# Replacements in a minibinder against a betaproteobacterial glutaredoxin domain-containing protein

Target, a glutaredoxin domain-containing protein from Betaproteobacteria: MARVIMLLMIAGALQFAWKHYGTSRSNTEYSSTKMSQLASAVKPGEVTMYSTTECFYCVEAKSWLNQNGFAFTECNMTIDPRCQQEFNAYGAIGTPFLIVRGHQMKEGFSTDEFLQALSS

Starting minibinder, 65 residues: QRYVLELPPNASDELRRRFRRALRRVARELGLPEDGPYSEEEAEEIARELFFRFGIRVEIVEDDD

Backbone model:
Amino acid sequence: MARVIMLLMIAGALQFAWKHYGTSRSNTEYSSTKMSQLASAVKPGEVTMYSTTECFYCVEAKSWLNQNGFAFTECNMTIDPRCQQEFNAYGAIGTPFLIVRGHQMKEGFSTDEFLQALSS
Amino acid sequence: QRYVLELPPNASDELRRRFRRALRRVARELGLPEDGPYSEEEAEEIARELFFRFGIRVEIVEDDD
Repeated sequence: MARVIMLLMIAGALQFAWKHYGTSRSNTEYSSTKMSQLASAVKPGEVTMYSTTECFYCVEAKSWLNQNGFAFTECNMTIDPRCQQEFNAYGAIGTPFLIVRGHQMKEGFSTDEFLQALSS
Repeated sequence: QRYVLELPPNASDELRRRFRRALRRVARELGLPEDGPYSEEEAEEIARELFFRFGIRVEIVEDDD
């Protein structure tokens, strides 16, 4: 009996409860010089964000990327049905969905995950 | 069993307002009550739509009362 309930509750939601509330902020260990170096190393096509017009967290992700000078391509699924076809082909389920040098950020935008993908 | 959708306790006031609006809109489109509670399948469907369309991640929590 307990197995069925556990599977439904684990569908991606509980694994982040272990990180404690409201503390998974951007890892600021990177200096402004290091952030600048990472941003200048981004080449066209290396960062893509799949979004919708109604996506709240897409606005926040774009603001952070722009403030730190990271180039990216936005593929808005509300406007362009090819973006939705690509999103579906990746097996993504939510927005924003970022691909960073081939790394798929399927759980939404995290500054730590983004910077790790650029540093790999 | 009956389920509700919740934001994390540290959600901002702006996120809470957007969540309430998005939930109301999605529930109405699906022909479901705006306040819940929902079956497991209903809650999962709403949660998928919130994440896909609005980028809002929610927890599905069993409604004890």

The site lay mostly on target loops, comprising T52, E54, C55, F56, M77, I93, G94, T95, K106 and G108, with Y57, Q84 and F87 contributed by helices. The starting binder faced the target with its first helix, the end of its second helix (positions 51 to 54) and the following loop. All structures and outcomes here were computed, and none was confirmed by experiment.

## F52->I/F54->H

Binder F52 rested against target M77, Q84 and F87, and its backbone hydrogen-bonded to target T95. Binder F54 lay against target E54 and shared a backbone hydrogen bond with target F56. F52->I/F54->H likely made the design a far looser binder than the parent sequence, here the starting design, and was dropped. The variant could not be placed reliably on the target, and the effects of the two replacements could not be separated.

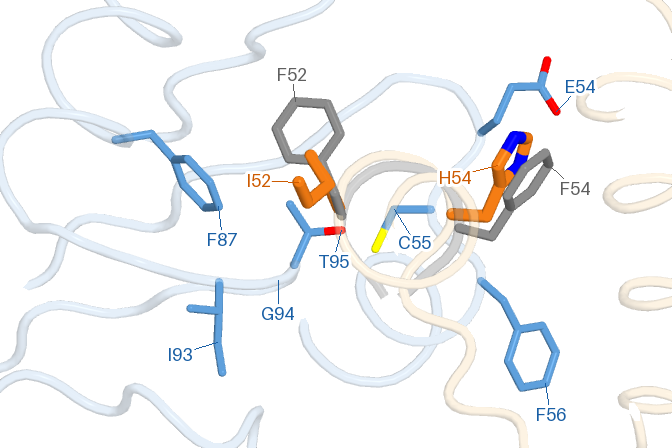
F52->I/F54->H near target E54, F56, F87 and T95, with old side chains gray, new ones orange and target residues blue. These views use one predicted model apiece and draw its polar contacts as dashes; the text counts only contacts that most of the models share.

## F52->R

This replacement put a flexible, positively charged side chain where the binder's ring had met target M77, Q84 and F87. The variant was expected to bind far less tightly than the parent sequence and was not kept. Its position on the target was uncertain. In this sequence, arginine apparently could not make up for the lost aromatic packing.

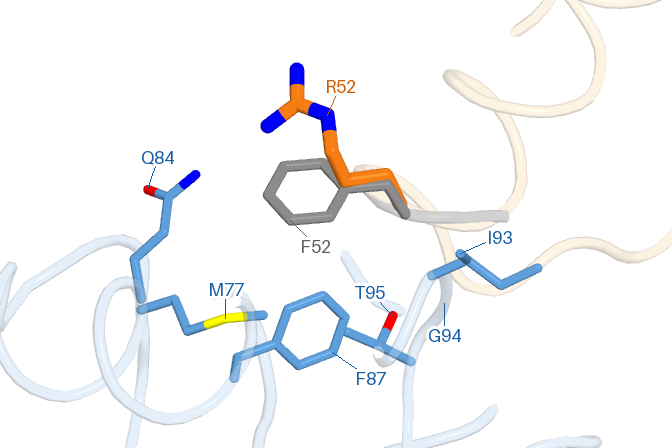
F52->R overlaid on the parent's pose, with target M77, Q84, F87 and T95.

## F52->M

Methionine offered a nonpolar but flexible substitute for the same ring beside target M77, Q84 and F87. Modeling suggested that F52->M loosened binding versus the parent sequence, which was retained. No dependable complex emerged, but the penalty was smaller than with arginine, perhaps because the starting design relied on hydrophobic contact here.

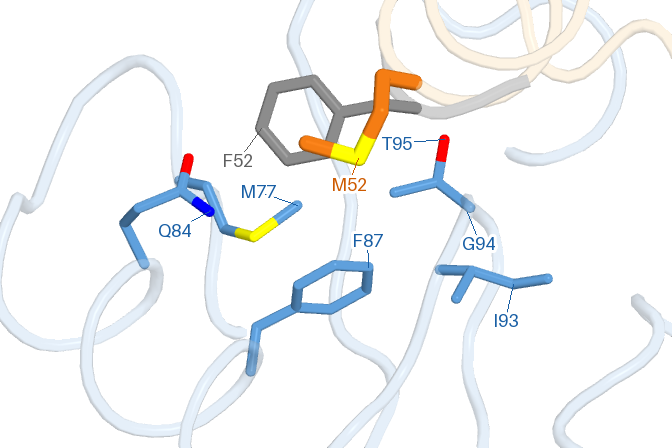
F52->M beside target M77, Q84 and F87.

## E40->D/F54->Y

Binder E40, in the second helix, had no consistent target contact, while binder F54 touched target E54 and the backbone of target F56. E40->D/F54->Y likely produced a far looser binder than the parent sequence and was discarded. With no trustworthy placement, the loss could not be assigned to either the shorter acid or the added hydroxyl.

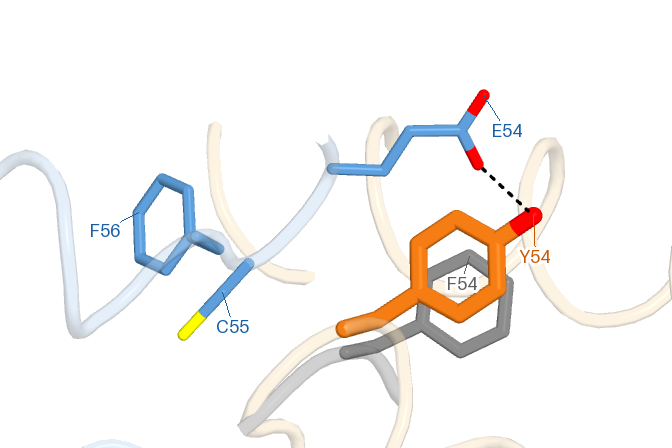
F54->Y with target E54, C55 and F56.

## N10->L/R57->E

Both positions lay in binder loops. N10 only grazed target Y21, whereas R57 formed a salt bridge with target E107 and hydrogen-bonded to its backbone. The variant was predicted to bind far less tightly than the parent sequence, and neither replacement was kept. The binding mode was unresolved. Repulsion between the new glutamate and target E107 was a plausible cause, although N10->L may have contributed.

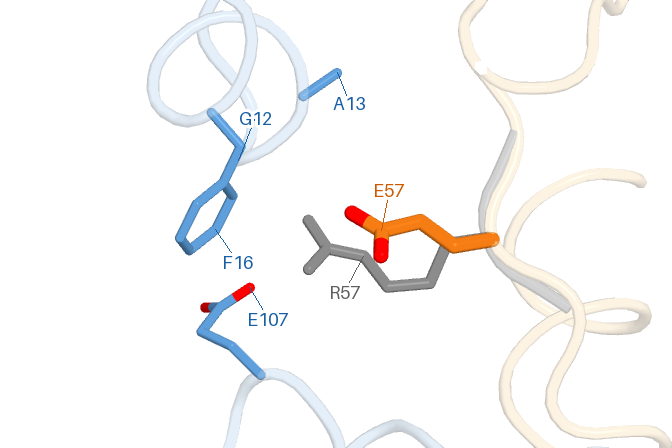
R57->E overlaid on the parent's pose, with target G12, A13, F16 and E107.

## G55->F

Binder G55, just past the second helix, hydrogen-bonded through its backbone to target T95. Modeling suggested that G55->F greatly loosened binding versus the parent sequence, so glycine stayed. The variant found no convincing fit, possibly because a ring had no room where the binder's backbone came so close to the target.

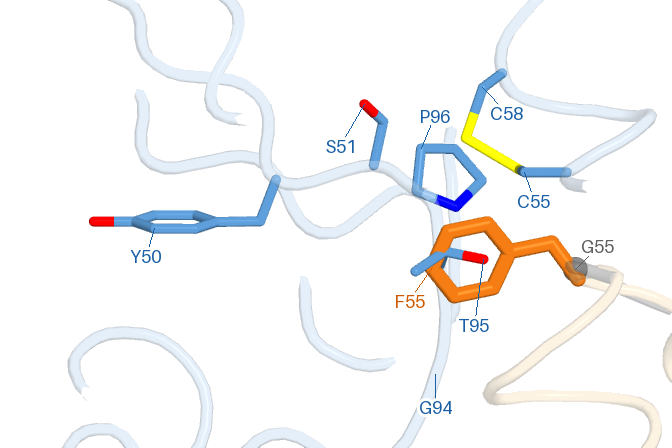
G55->F overlaid on the parent's pose, with target C55, C58, T95 and P96.

## G55->N

Asparagine, polar and smaller than phenylalanine, replaced the same binder glycine next to target T95. G55->N likely made a far looser binder than the parent sequence and was set aside. Again the complex was poorly defined. Asparagine can often adopt glycine's unusual backbone angles, so the result suggested that side-chain bulk itself was the problem.

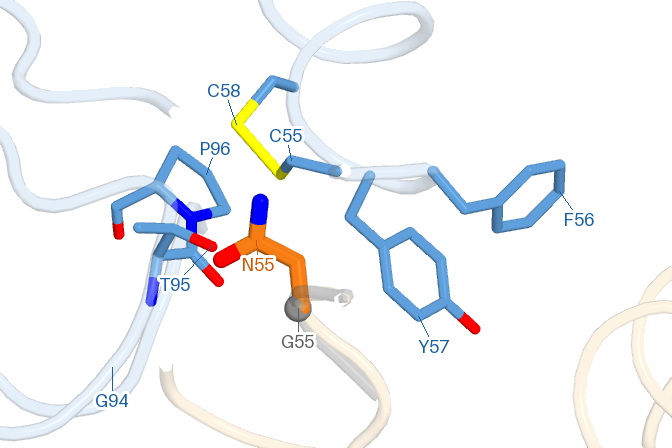
G55->N overlaid on the parent's pose, with target C55, Y57, C58 and T95.

## E40->L

Leucine removed the charge from binder E40, which had no steady partner on the target. The variant was expected to bind far less tightly than the parent sequence and was not adopted. It had no reliable bound position, and the contacts did not explain the loss.

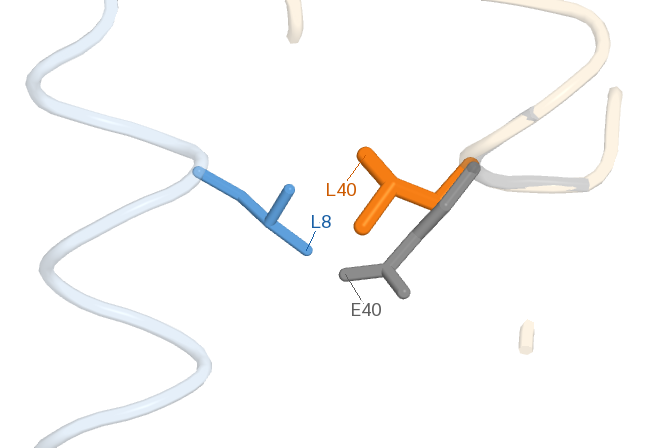
E40->L overlaid on the parent's pose, with target L8.

## E40->R

Arginine reversed the charge at the same binder position, outside the regular interface. Modeling suggested that E40->R greatly loosened binding versus the parent sequence, which again stood. No clear complex formed. Every variant lacking E40 had fared badly, which hinted at an indirect role, perhaps in the binder's fold or charge balance.

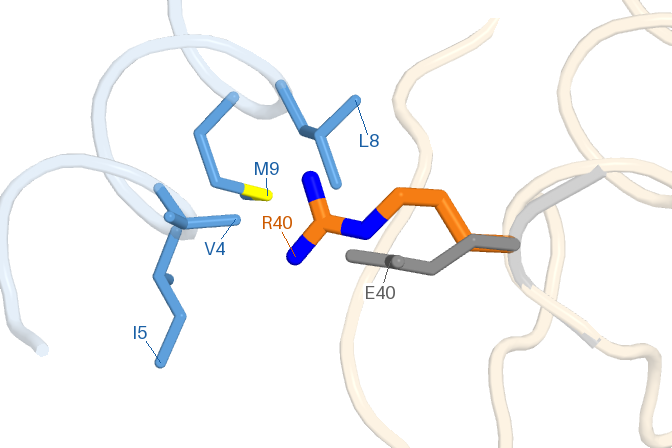
E40->R overlaid on the parent's pose, with target V4, I5, L8 and M9.

## R18->L/F54->Y

Binder R18, in the first helix, leaned on target F56. Binder F54 hydrogen-bonded backbone to backbone with that residue and lay against target E54. R18->L/F54->Y likely made a tighter binder than the parent sequence, and the variant became the new parent sequence.

Binder L18 and Y54 kept their predecessors' contacts. Leucine may have given the target's F56 ring a better nonpolar partner, while tyrosine preserved an aromatic face and added a polar tip. Neither was tested alone, and F54->Y had also appeared in the unfavorable pairing with E40->D, so the credit belonged to the pair.

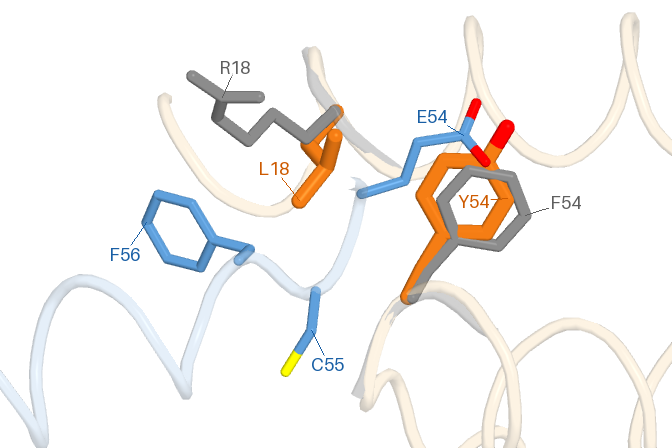
R18->L/F54->Y with target E54, C55 and F56.

## Y54->H

The binder's new Y54 contacted target E54 and the backbone of target F56. The Y54->H variant was predicted to bind less tightly than the parent sequence, so tyrosine remained. Histidine preserved both interactions, leaving no lost contact to explain the decline. Its smaller, more polar ring may have packed less effectively.

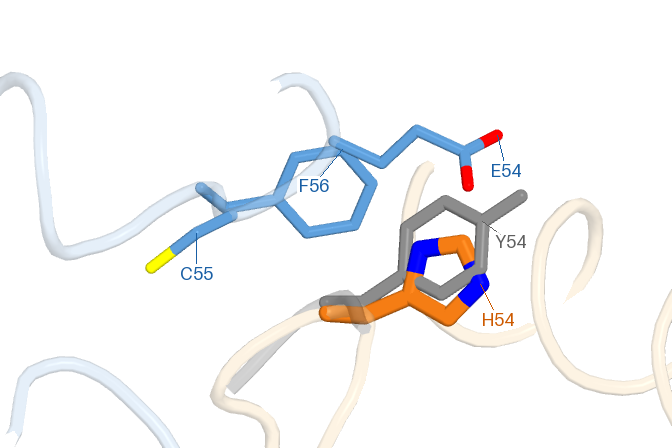
Y54->H beside target E54, C55 and F56.

## E14->I

Binder E14, one helical turn from L18, also lay against target F56. Modeling suggested that E14->I greatly loosened binding versus the parent sequence, and it was dropped. The variant's contacts could not be established. A beta-branched residue may have suited the helix poorly, or the charge may have mattered; a neighboring target ring was evidently no guarantee that a hydrophobic replacement would help.

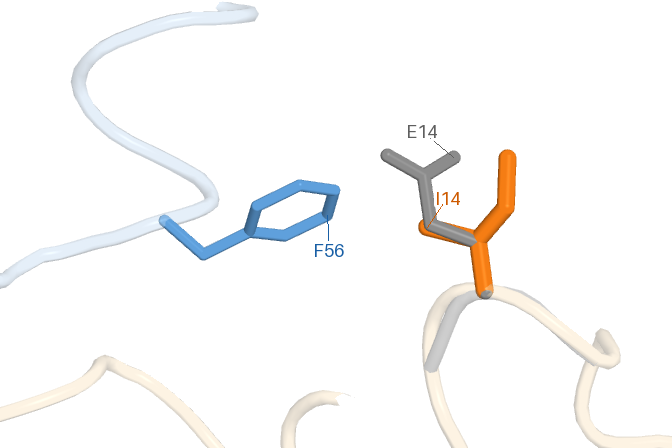
E14->I overlaid on the parent's pose, with target F56.

## F51->M

Binder F51 covered target I93 and G94 and shared a backbone hydrogen bond with target T95. F51->M likely left binding about as tight as in the parent sequence, which was kept. Binder M51 lost the G94 contact but still touched I93, and its backbone gained further hydrogen bonding to T95. The ring therefore seemed dispensable, with the backbone perhaps doing the more important work.

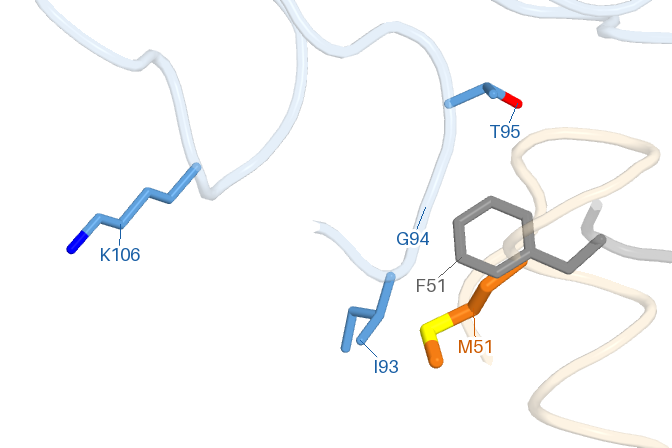
F51->M with target I93, G94, T95 and K106.

## R25->Y/R53->Y

Binder R25 and R53, from the first and second helices respectively, both formed salt bridges with target E54. R53 also lay against that glutamate, and its backbone hydrogen-bonded to target T52 and C55. The variant was expected to bind far less tightly than the parent sequence and was discarded. It could not be positioned with confidence. Neutral tyrosines probably left target E54 without its charge partners, though the share of each replacement was unknown.

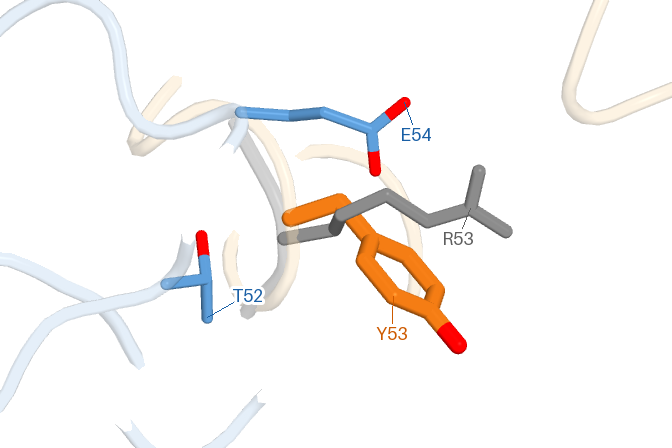
R53->Y overlaid on the parent's pose, with target T52 and E54.

## F52->R in the R18->L/F54->Y background

Binder F52 still sat against target M77, Q84 and F87, with its backbone bonded to target T95. The modeled complex suggested that F52->R tightened binding versus the parent sequence, and the replacement was carried forward.

Binder R52 gave up the M77 contact and hydrogen-bonded to Q84, while keeping the F87 packing and the T95 bond. Arginine's aliphatic stem and polar head plausibly suited this mixed patch. The same replacement had been strongly disfavored in the starting design, so its value depended on R18->L/F54->Y. That pair may have anchored the binder well enough for it to trade some packing for a hydrogen bond.

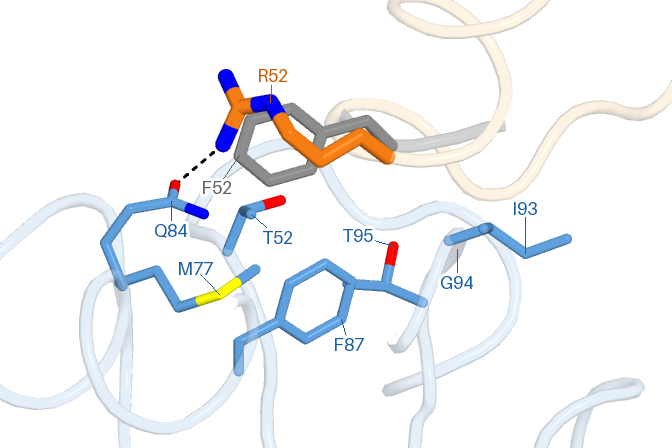
F52->R with target M77, Q84, F87 and T95.

## F51->S

Small, polar serine replaced the binder ring that lay over target I93 and G94, at a position whose backbone paired with target T95. F51->S likely made a tighter binder than the parent sequence and was kept.

Binder S51 retained the T95 bond and hydrogen-bonded to the backbone of target I93. The binder also shifted: its R52 gained a backbone-to-backbone hydrogen bond with I93, and its R57 lost the salt bridge with target E107. Serine may have let the two backbones draw closer than either phenylalanine or methionine allowed, outweighing the lost ion pair.

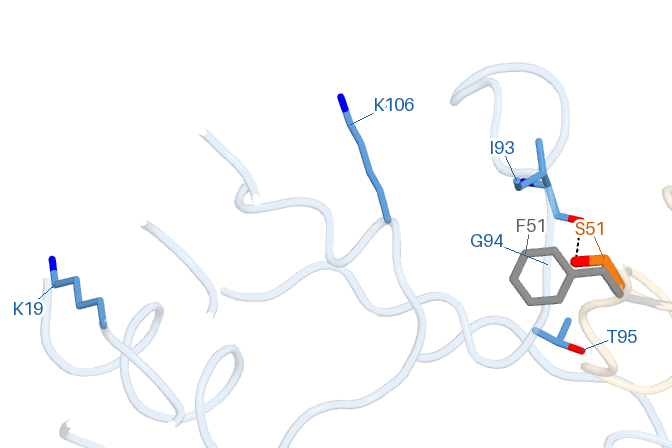
F51->S with target I93, G94, T95 and K106.

## R18->L/F51->S/F52->R/F54->Y

The best design combined these four replacements. It was predicted to bind far more tightly than the starting design, through a confidently modeled interface.

Final sequence: QRYVLELPPNASDELRRLFRRALRRVARELGLPEDGPYSEEEAEEIARELSRRYGIRVEIVEDDD

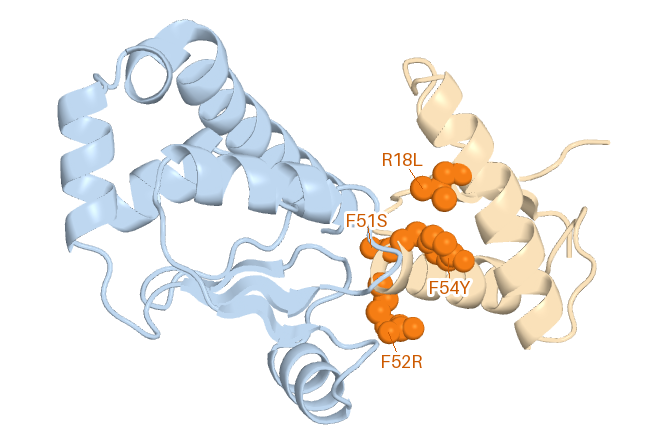
The whole final complex, with the target pale blue, the binder pale orange and the side chains of R18->L/F51->S/F52->R/F54->Y as orange spheres.

## What the predictions favored

Binder positions 51 to 55 carried the interface, largely through backbone hydrogen bonds to target T52, C55, F56, I93 and T95. The predictions favored a small hydrogen-bonding residue, serine, at 51. At 52 they favored arginine against target Q84 and F87, but only with L18 and Y54 present; without them phenylalanine did best. They also favored arginine at 53 facing target E54, tyrosine over histidine at 54, and glycine at 55. On the binder's first helix, E14, L15 and L18 supplied the packing around target F56.

The changes to avoid, by these predictions, were adding a side chain at binder position 55, putting isoleucine at 14, exchanging both R25 and R53 for tyrosine, and combining N10->L with R57->E. Binder E40 was also best left alone, despite having no steady contact with the target.